The binder covers a surface rich in aromatic side chains, where a helix bearing tyrosines and a tryptophan lies beside a strand and several loops with charged residues. This surface belongs to the target, an archaeal hydrogenase maturation protease, and the binder is a three-helix miniprotein of 67 residues. Every structure and binding outcome here is computed, not measured.

Target sequence: MRSILIFGVGNRILGDDGAGSIAAERLSHLSGEGIEIIDAGTSLYYYLWPLVYEERLPDEIIIMDIMVGEKPGTLHLLDFPQMGKGFLSTHLFPDTDLFRRISGRNVSIKFLLCEVGEYEKIFTENLSENGRCCVEKMVDFIENYIKKIK

Starting binder sequence: MTIQERIFEYYDREIDRYAREQGSEEIARILKANLPAILNPAEASPEAVARAFEHLAPFMRWLEENQ

Predicted structure:
């Protein structure tokens, strides 16, 4: 069975910025049997750093996040090499070297990005309608993705 | 053992190594007490998360320099 590690990223006190983190929490009941879902929040770097040195790695890593875009609710599934050095997400920087080092260990790294349209980080725990839509879209995508693997 | 558990174990070991180099068991205690808020930020208050990042930043810089 293919092993998969799924991260949700984002800051829940900054409105829609938290959508990936919320999606991971909603998916957490699906962890098990080669599937691990982690709400990394603002701490993705702390999760990635040890994977450079870990003896056994997942076959695939998926990182869930939002992005700025013109069509709210639109999902993109992008491979790490396609993202290159420039990511559209504010969470997935500044050190692409970690992604490169992990990917070089035969790990498929993908980014599941949902467009939230024009948003600004405002101090709130509330999601906009677009943010809620993105949570639902990312959750539905991952649920279907996991069904195909099991 | 989950990847998350293995990541906690990794930091537990590296914090001990850092504390020995710094000559202080108190540093290890403080960093380990704050590690859960870093790795499970949704389960901690924003203040606890901010404190944890502040405490762990010097250790992470050391870790990056000593690999």
């Amino acid at each position: 069975m293919r092993s998969i590690l799924i991260f949700g990223v984002g800051n829940r006190i900054l409105g829609d910025d938290g959508a990936g983190s919320i999606a991971a929490e909603r998916l957490s009941h699906l962890s098990g049997e080669g599937i691990e879902i982690i709400d990394a929040g603002t701490s993705l770097y702390y999760y990635l750093w040890p994977l450079v040195y870990e003896e056994r790695l997942p076959d695939e890593i998926i990182i869930m996040d939002i992005m700025v875009g013109e069509k709210p609710g639109t999902l993109h599934l992008l491979d790490f090499p396609q993202m290159g050095k420039g990511f559209l997400s504010t969470h997935l920087f500044p050190d692409t070297d970690l992604f490169r080092r992990i990917s070089g260990r035969n790990v498929s790294i993908k980014f599941l990005l949902c467009e939230v349209g024009e948003y600004e980080k405002i101090f709130t725990e509330n999601l906009s309608e677009n943010g809620r839509c993105c949570v639902e879209k990312m959750v539905d995508f991952i649920e279907n993705y996991i069904k195909k693997i099991k | 053992m989950t990847i998350q558990e293995r990541i906690f174990e990794y930091y537990d070991r590296e914090i001990d190594r850092y504390a020995r180099e710094q000559g202080s068991e108190e540093i290890a205690r403080i960093l380990k007490a704050n590690l859960p808020a870093i790795l499970n930020p949704a389960e901690a208050s924003p203040e606890a998360v901010a404190r944890a990042f502040e405490h762990l930043a010097p250790f992470m810089r050391w870790l990056e320099e000593n690999q």

Each mutant is made from the baseline, the best design so far, and is compared with it. All changes are in the binder.

In the binder's first helix, Arg6 forms a salt bridge with target Glu54 and a hydrogen bond to the backbone of target Arg56, whose positive charge lies close by. Is the p.Arg6Glu mutant worse at binding than the baseline? Yes, it is predicted to be far worse. The mutant cannot be placed reliably on the target, so its contacts are unknown. A likely cause is that reversing the charge turns attraction to Glu54 into repulsion.

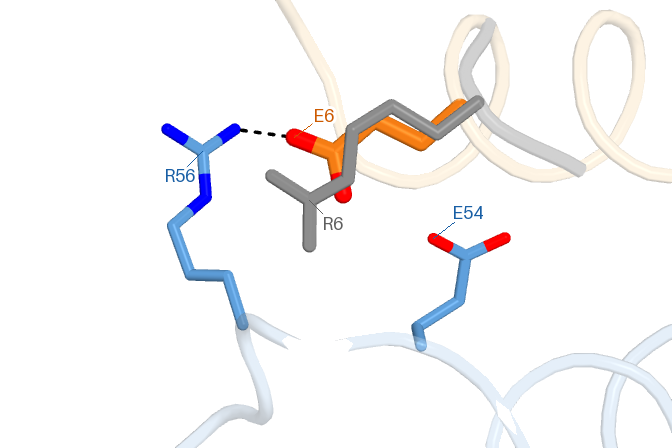
The p.Arg6Glu change, with the old side chain in gray, the new one in orange, and target Glu54 and Arg56 in blue. Each close-up shows one of several predicted models, with close polar atoms joined by dashes; a bond that most other predictions lack is treated as absent in the text.

Phe53, in the binder's third helix, rests against target Ser43 and Tyr46. Should you expect p.Phe53Ile to boost binding? No, expect about the same binding, so the baseline stays. Isoleucine only grazes Tyr46, and binder Leu56 loses touch with that ring, which suggests that this packing contributes little.

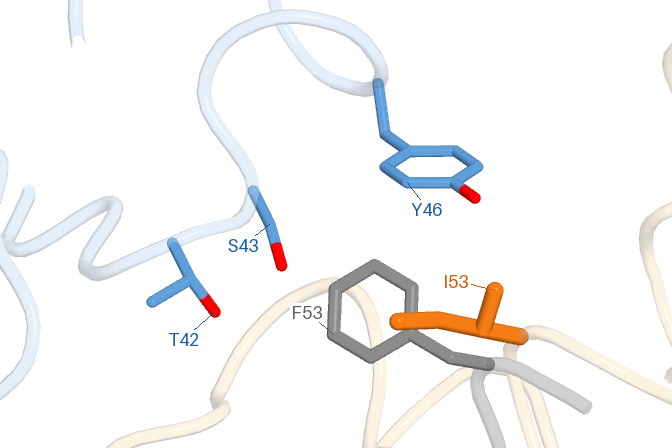
The p.Phe53Ile change beside target Thr42, Ser43 and Tyr46.

The binder's terminal residue, Gln67, lies against target Trp49 and Tyr53. Does p.Gln67Leu make a weaker binder? Yes, a much weaker one in the prediction. Leucine keeps both neighbors and reaches target Arg101, while binder Met60 and Glu64 lose contact with target Tyr45. A polar residue may suit this chain end better, though the contacts do not settle the cause.

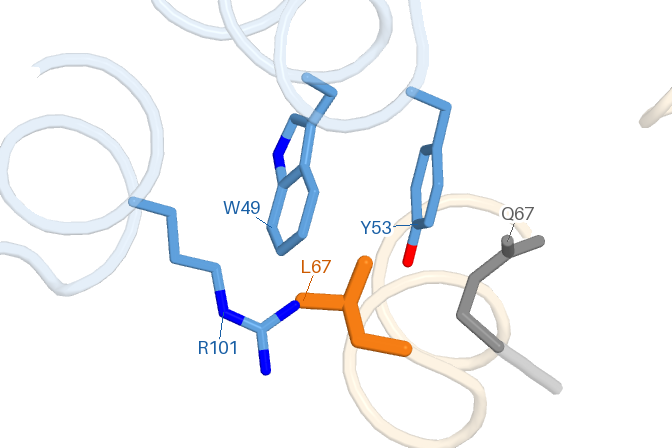
The p.Gln67Leu change with target Trp49, Tyr53 and Arg101.

In the binder's second helix, Leu39 leans on target Tyr47 and makes a backbone hydrogen bond to it. Is p.Leu39Tyr likely to hurt the interaction? Yes, the modelled interaction suffers badly. The local contacts survive, but binder Tyr10 loses its hydrogen bond to target Trp49, and binder Met60 and Glu64 part from target Tyr45. Perhaps the bulky ring fits poorly in leucine's place and shifts the binder.

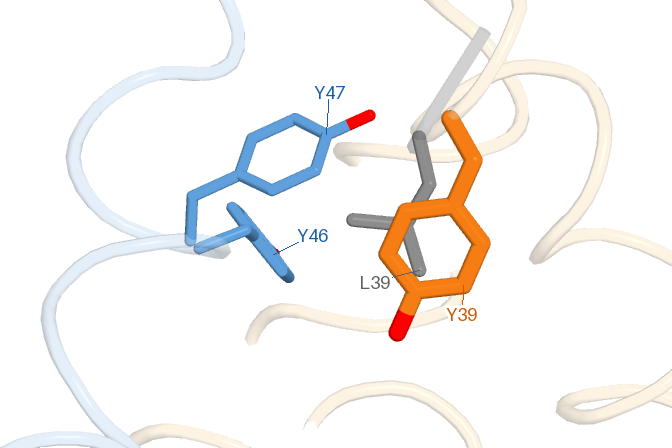
The p.Leu39Tyr change next to target Tyr46 and Tyr47.

The baseline still has Phe53 against target Ser43 and Tyr46. Before you order p.Phe53Met, would you say it hurts binding? No, it is predicted to be essentially neutral, and it is not kept. Methionine touches Tyr46 but not Ser43, and binder Leu56 again leaves Tyr46. An aromatic ring appears dispensable here, with little to gain from these hydrophobic swaps.

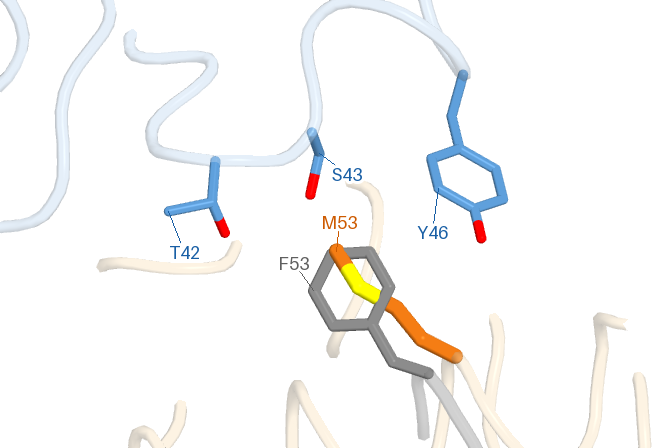
The p.Phe53Met change with target Thr42, Ser43 and Tyr46.

The change p.Phe53Lys replaces that same ring, beside target Ser43 and Tyr46, with a long, positively charged side chain. Is this mutant worse at binding than the baseline? No, it is predicted to be better, and it becomes the baseline. Lysine hydrogen-bonds to both the backbone and the side chain of target Thr42 and still lies against Tyr46, although binder Leu56 no longer does. Its carbon chain probably stands in for the ring while its amino group adds polar bonds.

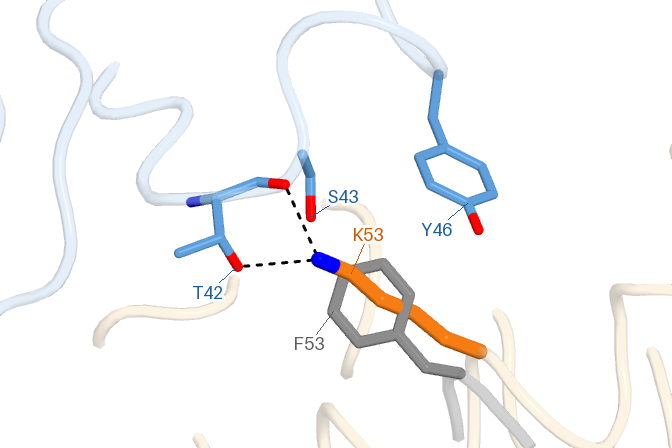
The p.Phe53Lys change near target Thr42, Ser43 and Tyr46.

Tyr10, in the binder's first helix, sits among target Trp49, Pro50 and Tyr53 and hydrogen-bonds to the tryptophan. Should you expect p.Tyr10Phe to boost binding? No, expect a decline. Phenylalanine still meets Pro50 and Tyr53 but loses Trp49 entirely, as does binder Leu63, and binder Met60 and Glu64 lose target Tyr45. The hydroxyl may help seat this part of the binder against the tryptophan.

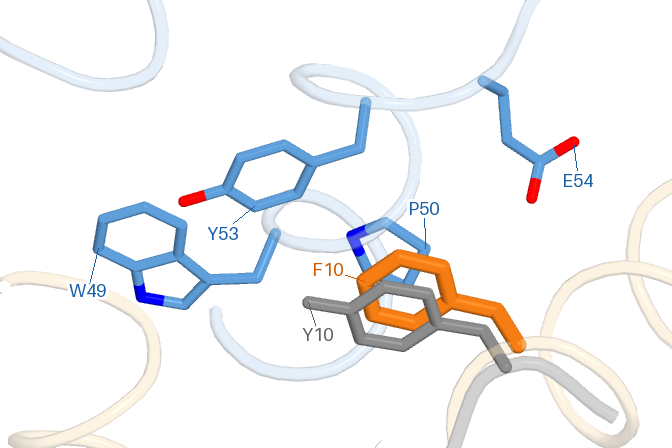
The p.Tyr10Phe change among target Trp49, Pro50, Tyr53 and Glu54.

Binder Lys53 now bonds to target Thr42 and rests on target Tyr46. Does p.Lys53Leu make a weaker binder? Yes, computed binding is weaker. Leucine retains the Tyr46 contact, but its side chain cannot form hydrogen bonds. This supports the idea that lysine's advantage over the hydrophobic residues tried here comes from reaching Thr42.

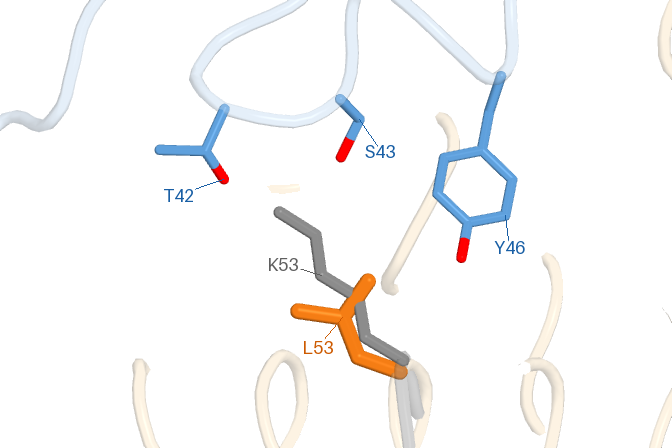
The p.Lys53Leu change beside target Thr42, Ser43 and Tyr46.

In the present baseline, binder Leu39 touches target Tyr46 and Tyr47, with its backbone bonded to the latter. Could you say whether p.Leu39Ile is likely to hurt the interaction? Yes, it is predicted to hurt. Isoleucine makes the same contacts, so these do not explain the decline. Taken with the tyrosine mutant, the result hints that leucine's particular shape matters.

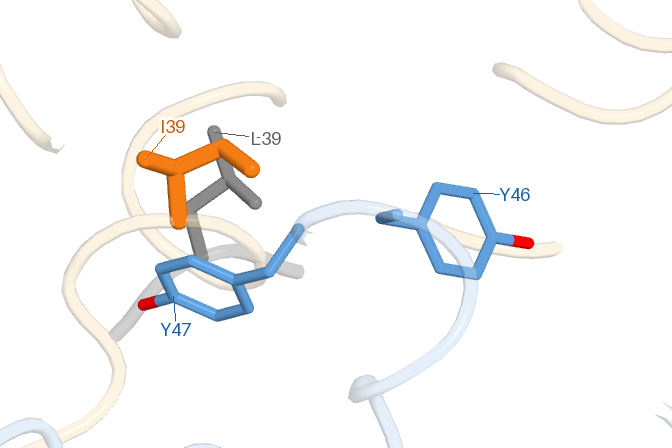
The p.Leu39Ile change with target Tyr46 and Tyr47.

Binder Gln67 still lies against target Trp49 and Tyr53, and in this baseline it also hydrogen-bonds to that tyrosine. Before p.Gln67Phe goes on an order sheet, does it hurt binding? Yes, predicted binding suffers. Phenylalanine touches only Tyr53, without the hydrogen bond, and binder Met60 and Glu64 lose target Tyr45. Both hydrophobic replacements fare poorly, which suggests a preference for glutamine's polar amide.

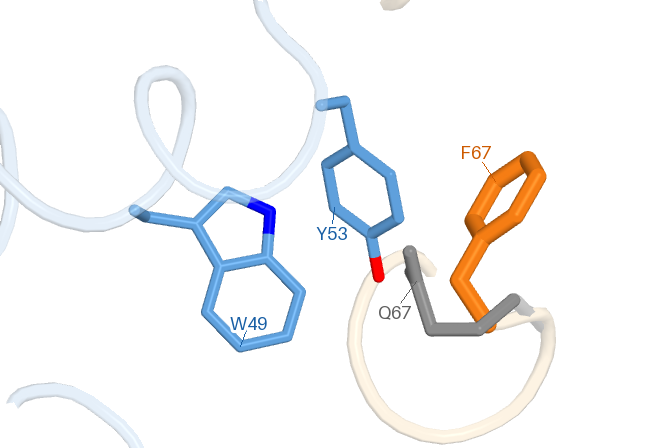
The p.Gln67Phe change next to target Trp49 and Tyr53.

In the loop at the binder's other end, Thr2 sits against target Glu36. Is the p.Thr2Tyr mutant worse at binding than the baseline? Yes, it is computed to be worse. Tyrosine only brushes Glu36, while binder Ile3 trades target Pro58 for target Glu36 and Leu51. The larger side chain may unsettle the way the start of the first helix meets the target.

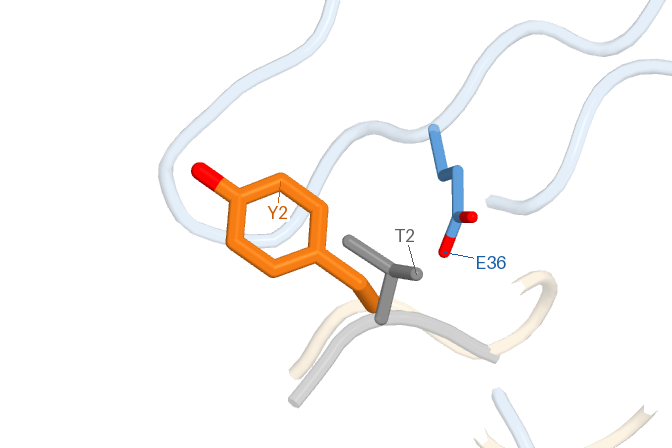
The p.Thr2Tyr change beside target Glu36.

Leu63, in the binder's third helix, contacts target Trp49. Should you expect a boost from p.Leu63Phe? No, expect little difference, and the baseline stays. Phenylalanine reaches target Tyr53 as well as Trp49, and binder Glu64 gains a hydrogen bond to the tryptophan. However, binder Tyr10 loses its bond and packing with Trp49, and binder Met60 leaves target Tyr45. The gains and losses plausibly cancel.

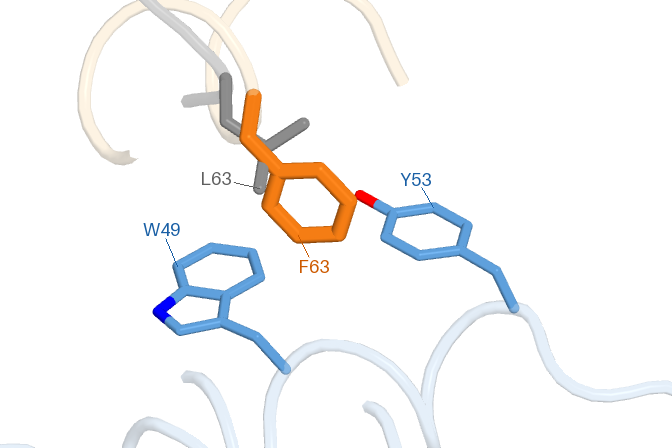
The p.Leu63Phe change with target Trp49 and Tyr53.

Next along that helix, binder Glu64 hydrogen-bonds to target Tyr45 and lies against target Trp49. Does p.Glu64Met weaken the binder? No, modelled binding is about the same, and glutamate stays. Methionine keeps the Trp49 contact, but neither it nor binder Met60 engages Tyr45. Those Tyr45 contacts therefore seem to be worth little, and their loss alone is unlikely to explain the earlier declines.

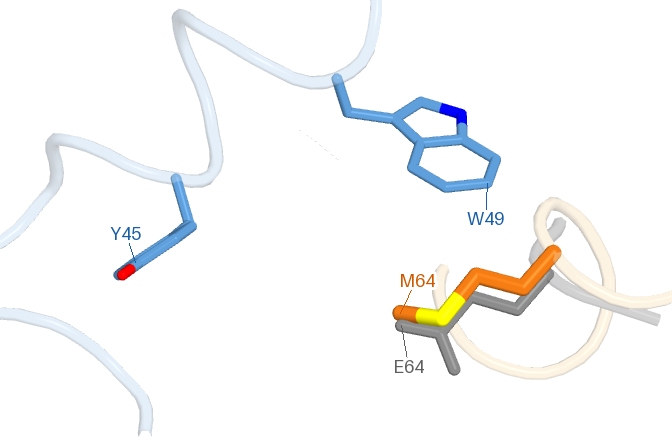
The p.Glu64Met change near target Tyr45 and Trp49.

Tyr11, in the binder's first helix, nestles against target Tyr46 and Pro50 and hydrogen-bonds to the backbone of Tyr46. Would you judge p.Tyr11Phe likely to hurt the interaction? Yes, the predicted harm is large. The ring keeps both neighbors, and only the hydrogen bond disappears. That bond is probably a key anchor, since covering a polar backbone group without giving it a partner is generally costly.

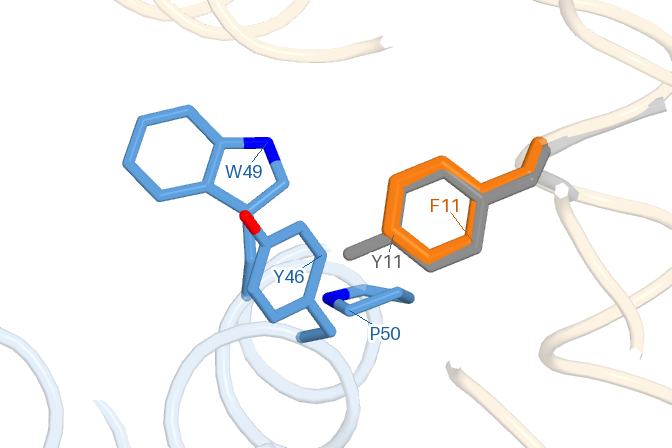
The p.Tyr11Phe change among target Tyr46, Trp49 and Pro50.

Early in the same helix, binder Gln4 makes a backbone hydrogen bond to target Glu36, while its side chain touches and hydrogen-bonds to target Tyr47. Before ordering p.Gln4Lys, should you worry that it hurts binding? No, it is predicted to help, and this mutant becomes the baseline. Lysine keeps the backbone bond and the packing but gives up the bond to Tyr47, so the contacts do not account for the gain. Longer-range attraction to acidic target residues such as Glu36 is one possibility, though no salt bridge appears.

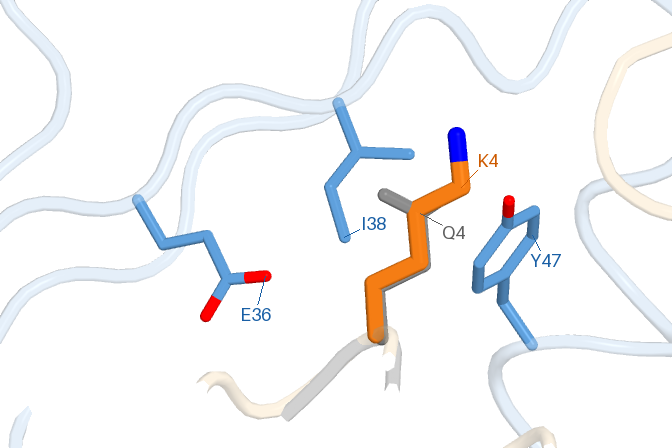
The p.Gln4Lys change with target Glu36, Ile38 and Tyr47.

A turn further on, binder Ile7 fits against target Tyr47 and Pro50. Is the p.Ile7Gln mutant worse at binding than the baseline? Yes, the prediction is far worse. Glutamine still touches Pro50 and gains a hydrogen bond to the backbone of Tyr47, but the packing against that tyrosine goes, and binder Ile3 loses target Pro58. The new polar bond apparently cannot repay the loss of a snug hydrophobic fit.

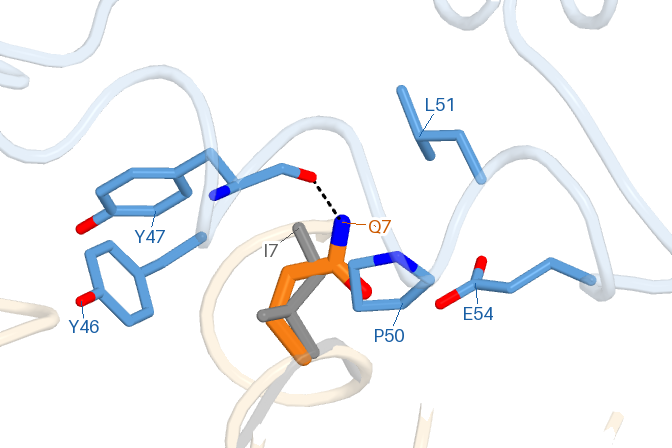
The p.Ile7Gln change among target Tyr46, Tyr47, Pro50, Leu51 and Glu54.

The best design overall is p.Gln4Lys/p.Phe53Lys. It is predicted to bind far better than the starting design, and its interface is modelled with confidence.

Final binder sequence: MTIKERIFEYYDREIDRYAREQGSEEIARILKANLPAILNPAEASPEAVARAKEHLAPFMRWLEENQ

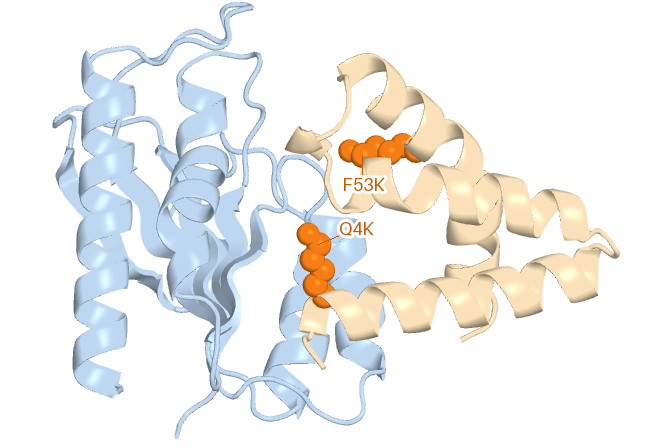
The whole final complex, with the target in pale blue, the binder in pale orange, and the side chains changed by p.Gln4Lys/p.Phe53Lys as orange spheres.

Against this target, the predictions favor a hydrophobic core over target Tyr46, Tyr47 and Pro50, secured by well-placed polar groups. In the binder, that means a hydrophobic isoleucine at position 7, leucine at 39, and tyrosines at 10 and 11, whose hydroxyls reach target Trp49 and the backbone of target Tyr46, respectively. Around this core, they favor positive side chains on the binder: Arg6 for target Glu54, Lys53 for target Thr42, and Lys4 near target Glu36 and Tyr47. At the binder's ends, the polar Thr2 and Gln67 fare better than the replacements tried, while positions 63 and 64 tolerate phenylalanine and methionine, respectively.

The predictions argue against a negative charge at binder position 6, a polar residue at 7, removing the hydroxyl at 10 or 11, reshaping the side chain at 39, and putting bulky hydrophobic residues at either end. At position 53, they favor a side chain that can both lie along target Tyr46 and hydrogen-bond to target Thr42 over one that offers packing alone.